Mutating a minibinder against the DNA polymerase III chi subunit

The target was the DNA polymerase III chi subunit from Gammaproteobacteria.

Target sequence: MRIDFYVSQDSQPQARLTLACRLVRRAWLAGLPVFVLCSDDAQLAQMDDMLWHLRPQFFMPHSRFDDNPSAPVVLGIDCWPVQDNSVLINLCMQPAPRVDQLDRVIELVCQTPELLQQSRTNFLHYRKLGFQPQRVEL

Starting binder sequence: MELRVAIVRENGKVEVWIFKRWKGINKTIELLVYDKDTDLEKLKEKIKKDEKKKLGPNDTLEVIILER

This is the structural model for those sequences.
């Protein structure tokens, strides 16, 4: 069980979503199912659009949870991955739910004050639950 | 309308994912499964030929073999 906080030095809020796309690709290339937990419809639509408009050689089969929850990359809101070994990428401000039932959770941080604060809160939350989250500086 | 077909090796098979994007909405249209020994370049060319016949002049088709 791993919880990693990927820390971008970029201060633009969009940097977090760009980083998410890169991490989706790393996990997909490693042969792992990927579940992106989005906070709302606007964020899900933005991620879907970003993944669609990657250059053709970087395209990854992806679907919304409600359309096809079994796709290699799934975007969802208030739902849970159906594939047991999924990498969960958390775009919500709250800690990932049911983290004890996952093999890997990824948190994404950029240099905005709100995201930095929520990163600290989520990090402490996971420690309080008995996990050892790690920070990965980019 | 944009039609995108992704051919990928997955789960010990060859999977063909067909997506349609229209007015900013992406939908999974079809998932086809072929044996792991399938010639991907021949499959790509067959899909391009077959799907192109169904498209209108303002539609686009992209058939991609994904490496992983």
């Amino acid at each position: 069980m791993r919880i990693d906080f990927y820390v971008s030095q970029d201060s633009q809020p969009q940097a977090r979503l760009t980083l998410a796309c890169r991490l989706v690709r790393r996990a997909w290339l490693a042969g792992l199912p990927v579940f992106v937990l989005c906070s709302d419809d606007a964020q899900l639509a933005q991620m879907d659009d970003m993944l669609w408009h990657l250059r053709p050689q970087f395209f990854m089969p992806h679907s919304r949870f409600d359309d096809n929850p079994s796709a290699p990359v799934v975007l969802g809101i208030d739902c849970w991955p159906v594939q047991d070994n999924s990498v969960l990428i958390n775009l919500c401000m709250q800690p990932a739910p049911r983290v004890d039932q996952l093999d890997r959770v990824i948190e994404l941080v950029c240099q905005t004050p709100e995201l930095l604060q929520q990163s600290r809160t989520n990090f402490l939350h996971y420690r309080k639950l008995g996990f050892q989250p790690q920070r990965v500086e980019l | 309308m944009e039609l995108r077909v992704a051919i990928v090796r997955e789960n010990g098979k060859v999977e063909v994912w067909i997506f349609k994007r229209w007015k900013g909405i992406n939908k999974t249209i079809e998932l086809l499964v072929y044996d792991k020994d399938t010639d991907l370049e021949k499959l790509k060319e067959k899909i391009k030929k077959d799907e192109k016949k169904k498209l209108g002049p303002n539609d686009t088709l992209e058939v991609i073999i994904l490496e992983r």

All structures and outcomes here were computed, and none was checked by experiment.

Mutant 1. Changing the binder's Arg4 to Ile and Arg68 to Ala caused a large predicted loss. Arg4, on the first strand, had lain against target Trp52 and Phe59 and hydrogen-bonded to the Trp52 backbone. Arg68, at the C-terminus, had similarly engaged target Trp28. Neither replacement side chain can donate a hydrogen bond, which may explain why no reliable complex emerged. The starting design remained the running best.

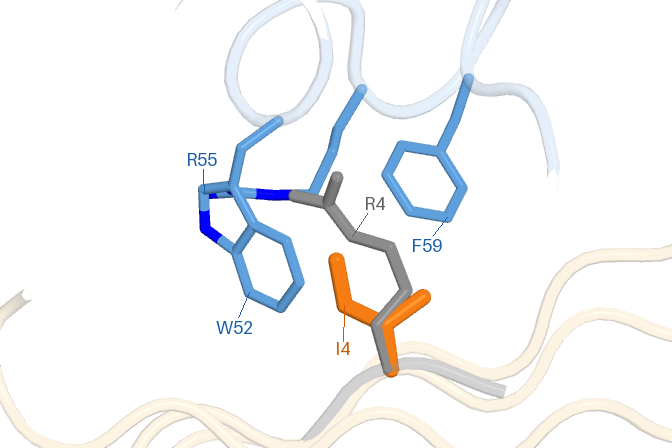
Arg4 to Ile near target Trp52, Arg55 and Phe59, with the old side chain gray, the new one orange and target residues blue. Throughout, dashed lines are the polar contacts of just the one model drawn; the discussion ignores those that don't recur across predictions.

Mutant 2. With Trp17 to Met and Glu62 to Arg, predicted affinity fell. On the second strand, the broad Trp17 ring had covered target Pro61, Ala71 and Pro72, whereas Met reached only Pro72. Arg62 added a hydrogen bond to the backbone of target Pro56, but binder Ile64 lost touch with that proline. The lost nonpolar contact probably outweighed the new bond.

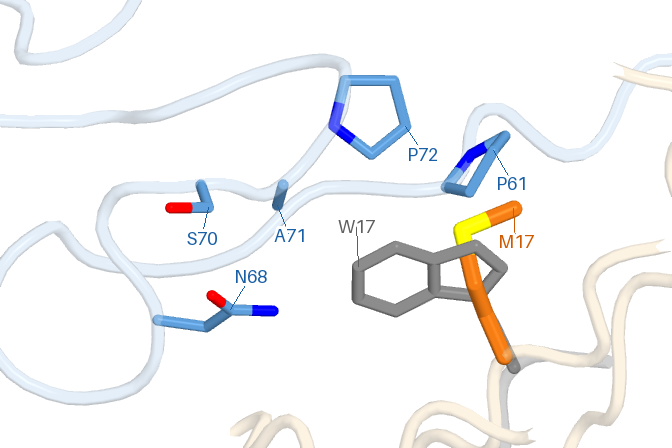
Trp17 to Met beside target Pro61, Ala71 and Pro72.

Mutant 3. Glu2 to Gln, Arg21 to Ser, Glu62 to Asp and Arg68 to Asn together ranked far worse, with no trustworthy binding mode. Arg21, on the second strand, had formed a salt bridge with target Asp49 and leaned on Trp52. Ser offers neither the charge nor the reach, though the shortened side chains at binder positions 62 and 68 could also have hurt.

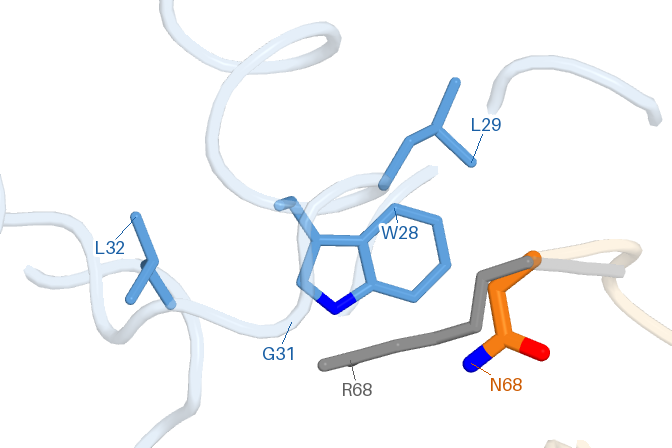
Arg68 to Asn near target Trp28 and Leu29.

Mutant 4. The combination of Trp17 to Tyr, Lys27 to Ile, Glu30 to Leu and Leu66 to Val was a much poorer predicted binder. The model could not place it with confidence. Binder Lys27 and Glu30 had made little or no contact, so the likelier culprits were the smaller ring at 17 and the shortening of Leu66, which had rested against target Trp28, Phe59 and Pro61.

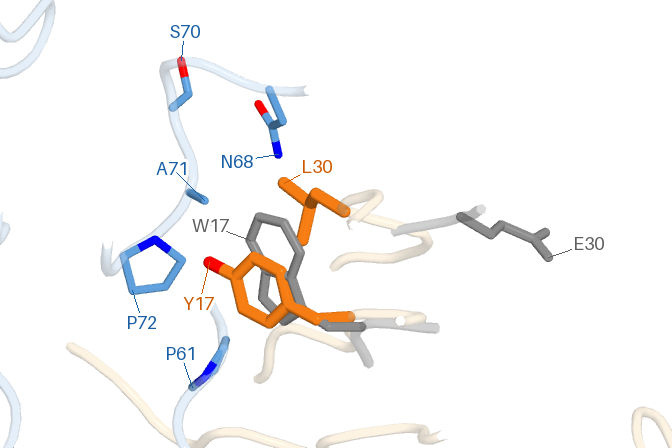
Trp17 to Tyr and Glu30 to Leu, with target Pro61, Asn68, Ala71 and Pro72.

Mutant 5. Asn26 to Thr and Glu30 to Lys gave a predicted gain, and both were carried into the new running best. Like Asn, Thr26 on the third strand hydrogen-bonded to target Asp48 and touched Trp52, while position 30 still had no lasting contact. These contacts did not explain the gain. Thr's preference for strands, or a more positive charge near the target's aspartates, might have helped.

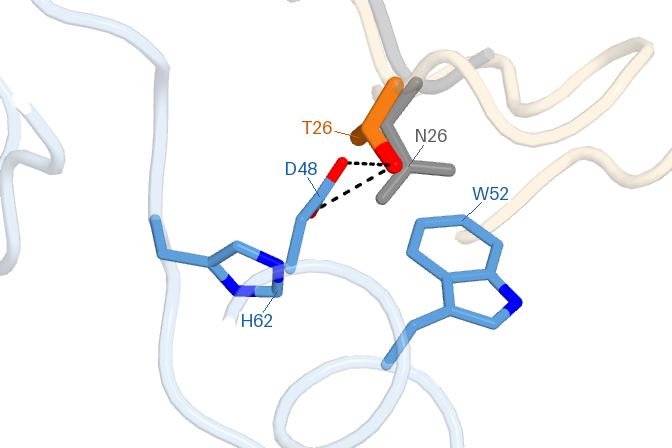
Asn26 to Thr among target Asp48, Trp52 and His62.

Mutant 6. After Ala6 to Arg and Arg21 to Val, predicted affinity fell sharply, and no convincing complex was found. In the running best, Arg21 paired with both target Asp48 and Asp49, which Val cannot do. Ala6 had sat against target Phe59, where a long, charged side chain may also have fitted badly.

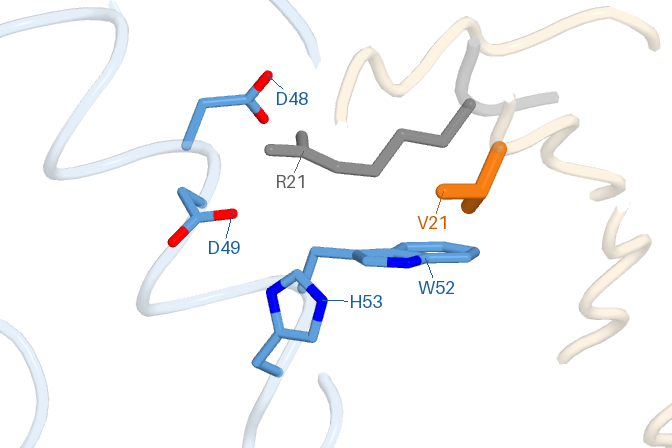
Arg21 to Val facing target Asp48, Asp49 and Trp52.

Mutant 7. Glu2 to Tyr, Ala6 to Leu, Phe19 to Arg and Gly24 to Leu produced a large predicted loss. Tyr2 gave up a hydrogen bond to target Trp52, while Leu6 extended from Phe59 to Met60 and Pro61. Arg19 hydrogen-bonded to target His62 but abandoned Phe59 and Pro61, and loop residue Leu24 only grazed the target. Placing a charge beside a nonpolar patch may have cost more than the added contacts returned.

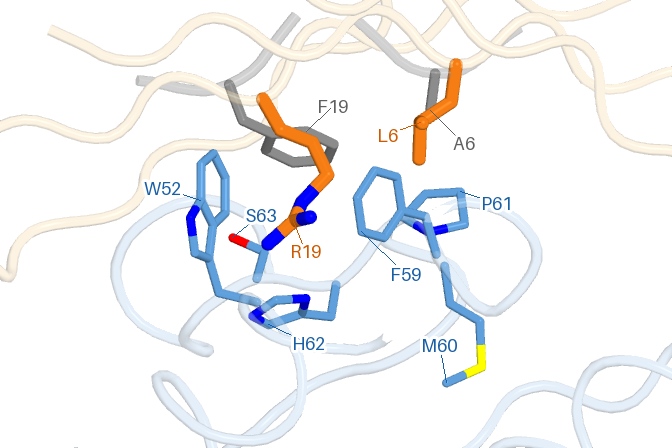
Phe19 to Arg and Ala6 to Leu around target Trp52, Phe59, Pro61 and His62.

Mutant 8. The mutant carrying Arg21 to His, Thr28 to Ser, Glu62 to Ile and Arg68 to Ser ranked far worse. His21 stayed against target Trp52 but lost the salt bridges to Asp48 and Asp49. Ser28 lost a side-chain hydrogen bond to target Asp67, and Ser68 let go of Trp28, whereas Ile62 still touched Pro56. With polar anchors weakened at several sites, no single mutation could be blamed.

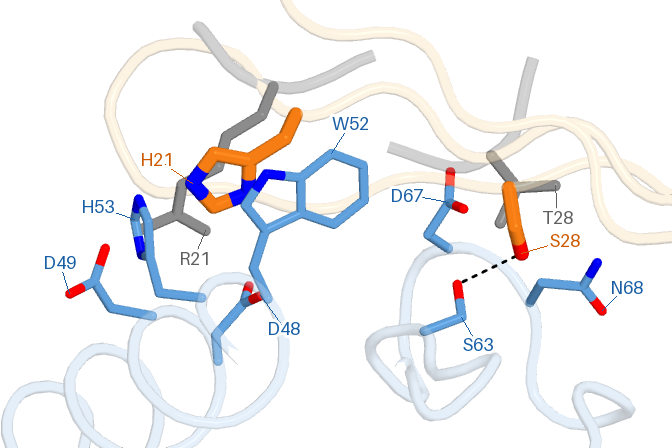
Thr28 to Ser and Arg21 to His, with target Asp48, Asp49, Trp52, Ser63 and Asp67.

Mutant 9. Predicted affinity dropped steeply with Arg21 to Ile and Lys36 to Glu. Ile21 kept contact with target Trp52 but could not pair with Asp48 or Asp49, and binder Glu2 also came away from Trp52. Loop position 36 had no steady contact before or after. This pointed fairly directly to the salt bridges, although the charge reversal at 36 could have contributed from a distance.

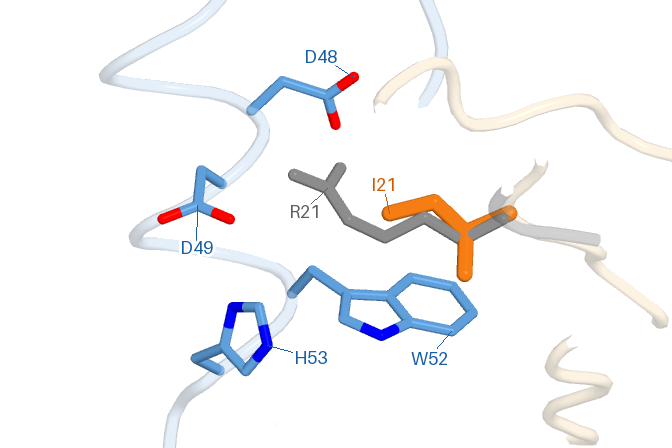
Arg21 to Ile beside target Asp48, Asp49 and Trp52.

Mutant 10. Combining Arg4 to Thr, Ala6 to Leu, Leu66 to Phe and Arg68 to Lys made a much poorer predicted binder. Thr4 traded the hydrogen bond to the target's Trp52 backbone for one to Arg55. Phe66 left target Phe59 and Pro61, lying instead against Trp28 and Leu29, while Lys68 preserved the arginine's contacts. Leu6 reached target Pro61 and binder Glu2 paired with Arg55, but these additions apparently did not make up for the changes at 4 and 66.

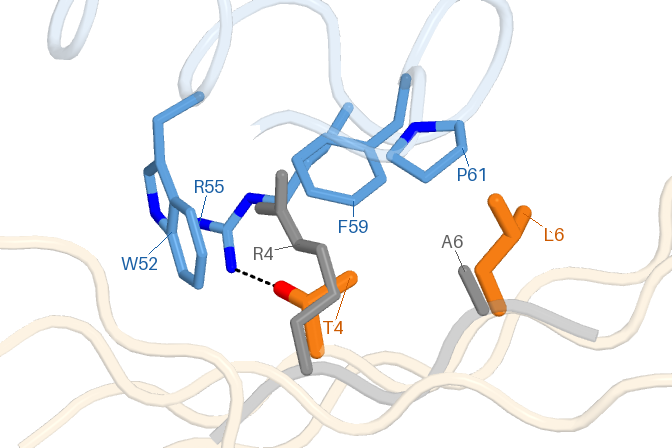
Arg4 to Thr and Ala6 to Leu near target Trp52, Arg55, Phe59 and Pro61.

Mutant 11. Arg21 to Tyr with Thr26 to Leu led to a large predicted loss and left the binding mode uncertain. Both original side chains had made polar contacts with target Asp48. The replacements could in principle cover Trp52, but neither is charged and Leu has no hydroxyl, so the acidic patch probably went without suitable partners.

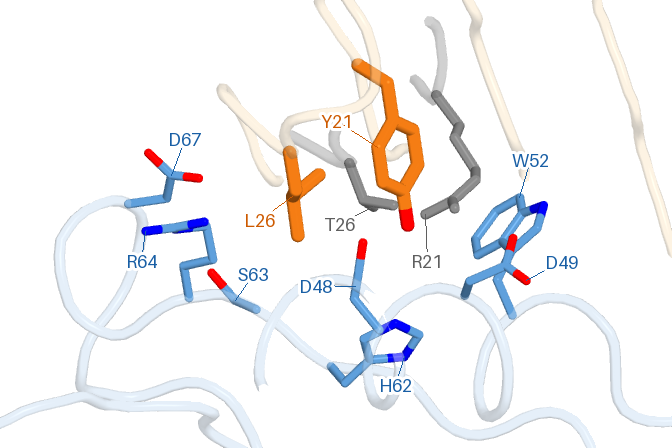
Arg21 to Tyr and Thr26 to Leu around target Asp48, Asp49, Trp52 and His62.

Mutant 12. With Arg4 to Lys and Phe19 to Thr, predicted affinity rose, and both mutations joined the running best. Lys4 retained the hydrogen bond to the target's Trp52 backbone and the contacts with Trp52 and Phe59. Thr19 gave up target Pro61, but binder Ala6 and Thr28 now touched it, and Thr28 also met His62. Removing the bulky ring may have let the sheet settle closer, though the two mutations were not separated.

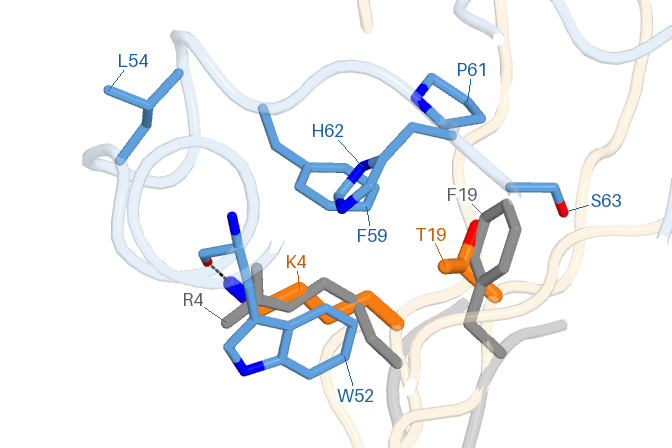
Phe19 to Thr and Arg4 to Lys against target Trp52, Phe59, Pro61 and His62.

Mutant 13. Changing Lys4 to Ile and Arg21 to Ile ranked far worse, without a dependable modelled complex. The pair removed the donor to the target's Trp52 backbone and the charge facing Asp48 and Asp49. Nonpolar side chains alone seemed insufficient around this tryptophan.

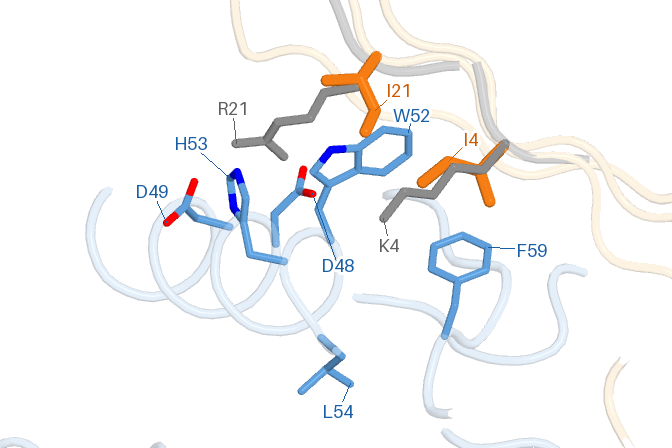
Arg21 to Ile and Lys4 to Ile near target Asp48, Asp49, Trp52 and Phe59, with the mutant laid onto the earlier design's pose.

Mutant 14. Glu10 to Ala, Lys27 to Arg, Asp37 to Gly and Ile64 to Leu yielded a better predicted binder, which became the running best. Arg27 kept the salt bridge to target Asp67, Leu64 stayed against Pro56 and Phe59, and Ala10 and Gly37 made no stable contact. Elsewhere, binder Thr28 gained hydrogen bonds to the backbone of target His62, including a backbone-to-backbone one, and Leu66 gained Phe59. Binder Trp17, Thr19 and Thr28 shed some nonpolar contact. Better pairing with the target's strand was a plausible cause, but no one mutation could be credited.

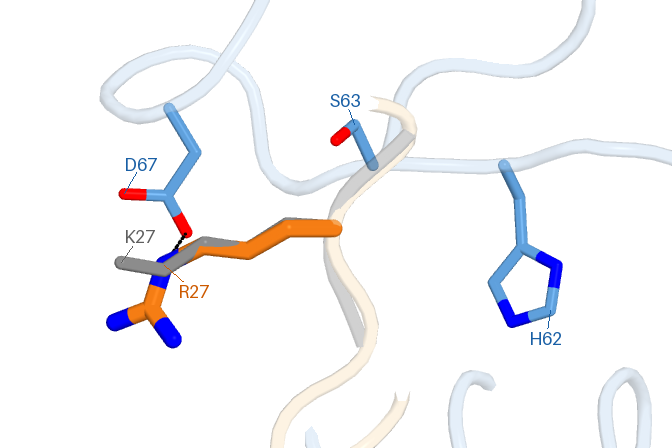
Lys27 to Arg beside target His62, Ser63 and Asp67.

Mutant 15. Lys4 to Arg and Thr26 to Gln brought a large predicted loss. Arg4 made the same contacts as Lys. Thr26 had hydrogen-bonded to target Asp48 through both backbone and side chain, whereas the longer Gln bonded only to that residue's backbone. Binder Arg21 also lost its salt bridge to Asp48, suggesting that Gln disturbed the arrangement around the carboxylate.

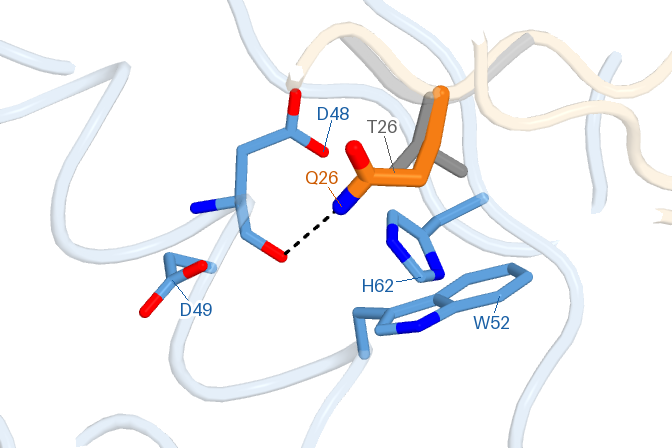
Thr26 to Gln among target Asp48, Asp49, Trp52 and His62.

Mutant 16. Predicted affinity fell with Glu2 to Tyr, Val8 to Thr, Thr26 to Ala and Leu64 to Tyr. Binder positions 2, 8 and 64 kept their partners. Ala26 retained its backbone bond to target Asp48 but lost the side-chain bond and the contact with Trp52. Binder Thr28 also lost its backbone pairing with His62, and Ala6 left Phe59. Those losses presumably outweighed new nonpolar contacts from binder Trp17, Thr19 and Leu66.

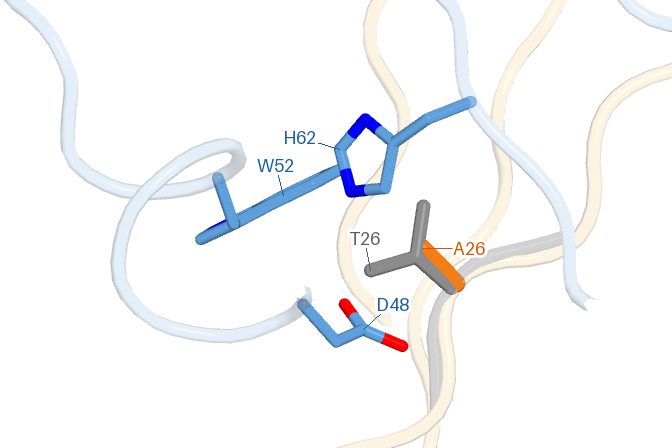
Thr26 to Ala next to target Asp48, Trp52 and His62.

Mutant 17. Together, Lys4 to Ala, Thr28 to Leu, Leu66 to Val and Glu67 to Asp ranked far worse. Ala4 could not hydrogen-bond to the target's Trp52 backbone, and Leu28 lost the bonds to His62 and Asn68. Val66 only brushed target Phe59, while Asp67 lost a backbone bond to Trp28. Every mutated position gave something up, so the damage was probably shared.

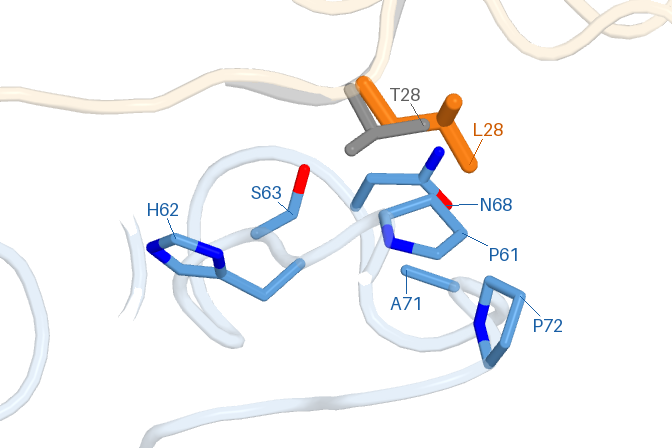
Thr28 to Leu near target His62, Ser63, Asn68 and Ala71.

Mutant 18. Lys4 to Arg plus Arg68 to Trp was a poorer predicted binder. Arg4 again matched the lysine's contacts. Trp68 lay against target Trp28 and Leu29 but made no hydrogen bond to the Trp28 backbone, and neighboring binder Glu67 lost its own bond to Trp28. Aromatic contact seemed a poor substitute for these bonds, although the return to Arg4 may have cost something too.

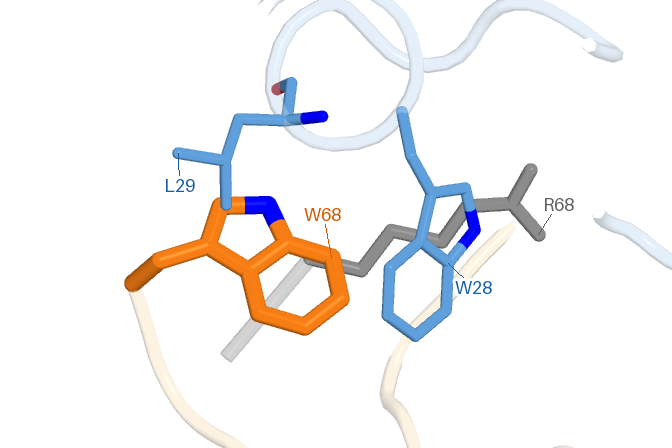
Arg68 to Trp beside target Trp28 and Leu29, with the old binder laid onto the new pose.

The best design overall was mutant 14, which ranked far better than the start and had a confidently predicted interface. It carried Arg4 to Lys, Glu10 to Ala, Phe19 to Thr, Asn26 to Thr, Lys27 to Arg, Glu30 to Lys, Asp37 to Gly and Ile64 to Leu.

Final binder sequence: MELKVAIVRANGKVEVWITKRWKGITRTIKLLVYDKGTDLEKLKEKIKKDEKKKLGPNDTLEVLILER

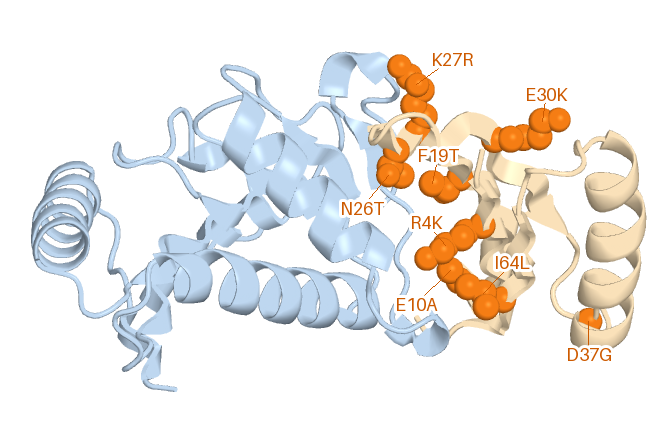
The whole final complex, with the target pale blue, the binder pale orange and side chains that differ from the start as orange spheres.

For this target, the predictions favored a binder sheet that combined nonpolar contact with well-placed hydrogen bond donors. The clearest preference was Arg at binder position 21, facing target Asp48 and Asp49: every mutant replacing it suffered a large predicted loss, though always alongside other mutations. Position 4 favored a long, basic side chain, Lys in the best design, that could lie along target Trp52 and Phe59 and reach the Trp52 backbone. Short polar Thr suited position 26 at target Asp48 and position 28 at the His62 strand, with a basic residue at 27 opposite Asp67.

Around target Phe59 and Pro61, the predictions favored small residues at binder positions 6 and 19, Leu at 64 and 66, and Trp at 17 covering Pro61 and Pro72. Binder Arg68 anchored the tail to target Trp28. The changes to avoid, judging from combined mutations, were removing the charge at 4 or 21, putting bulk at 6 or Arg at 19, resizing Leu66, and giving up the hydrogen bonds at 26, 28 or 68, even in exchange for more nonpolar surface.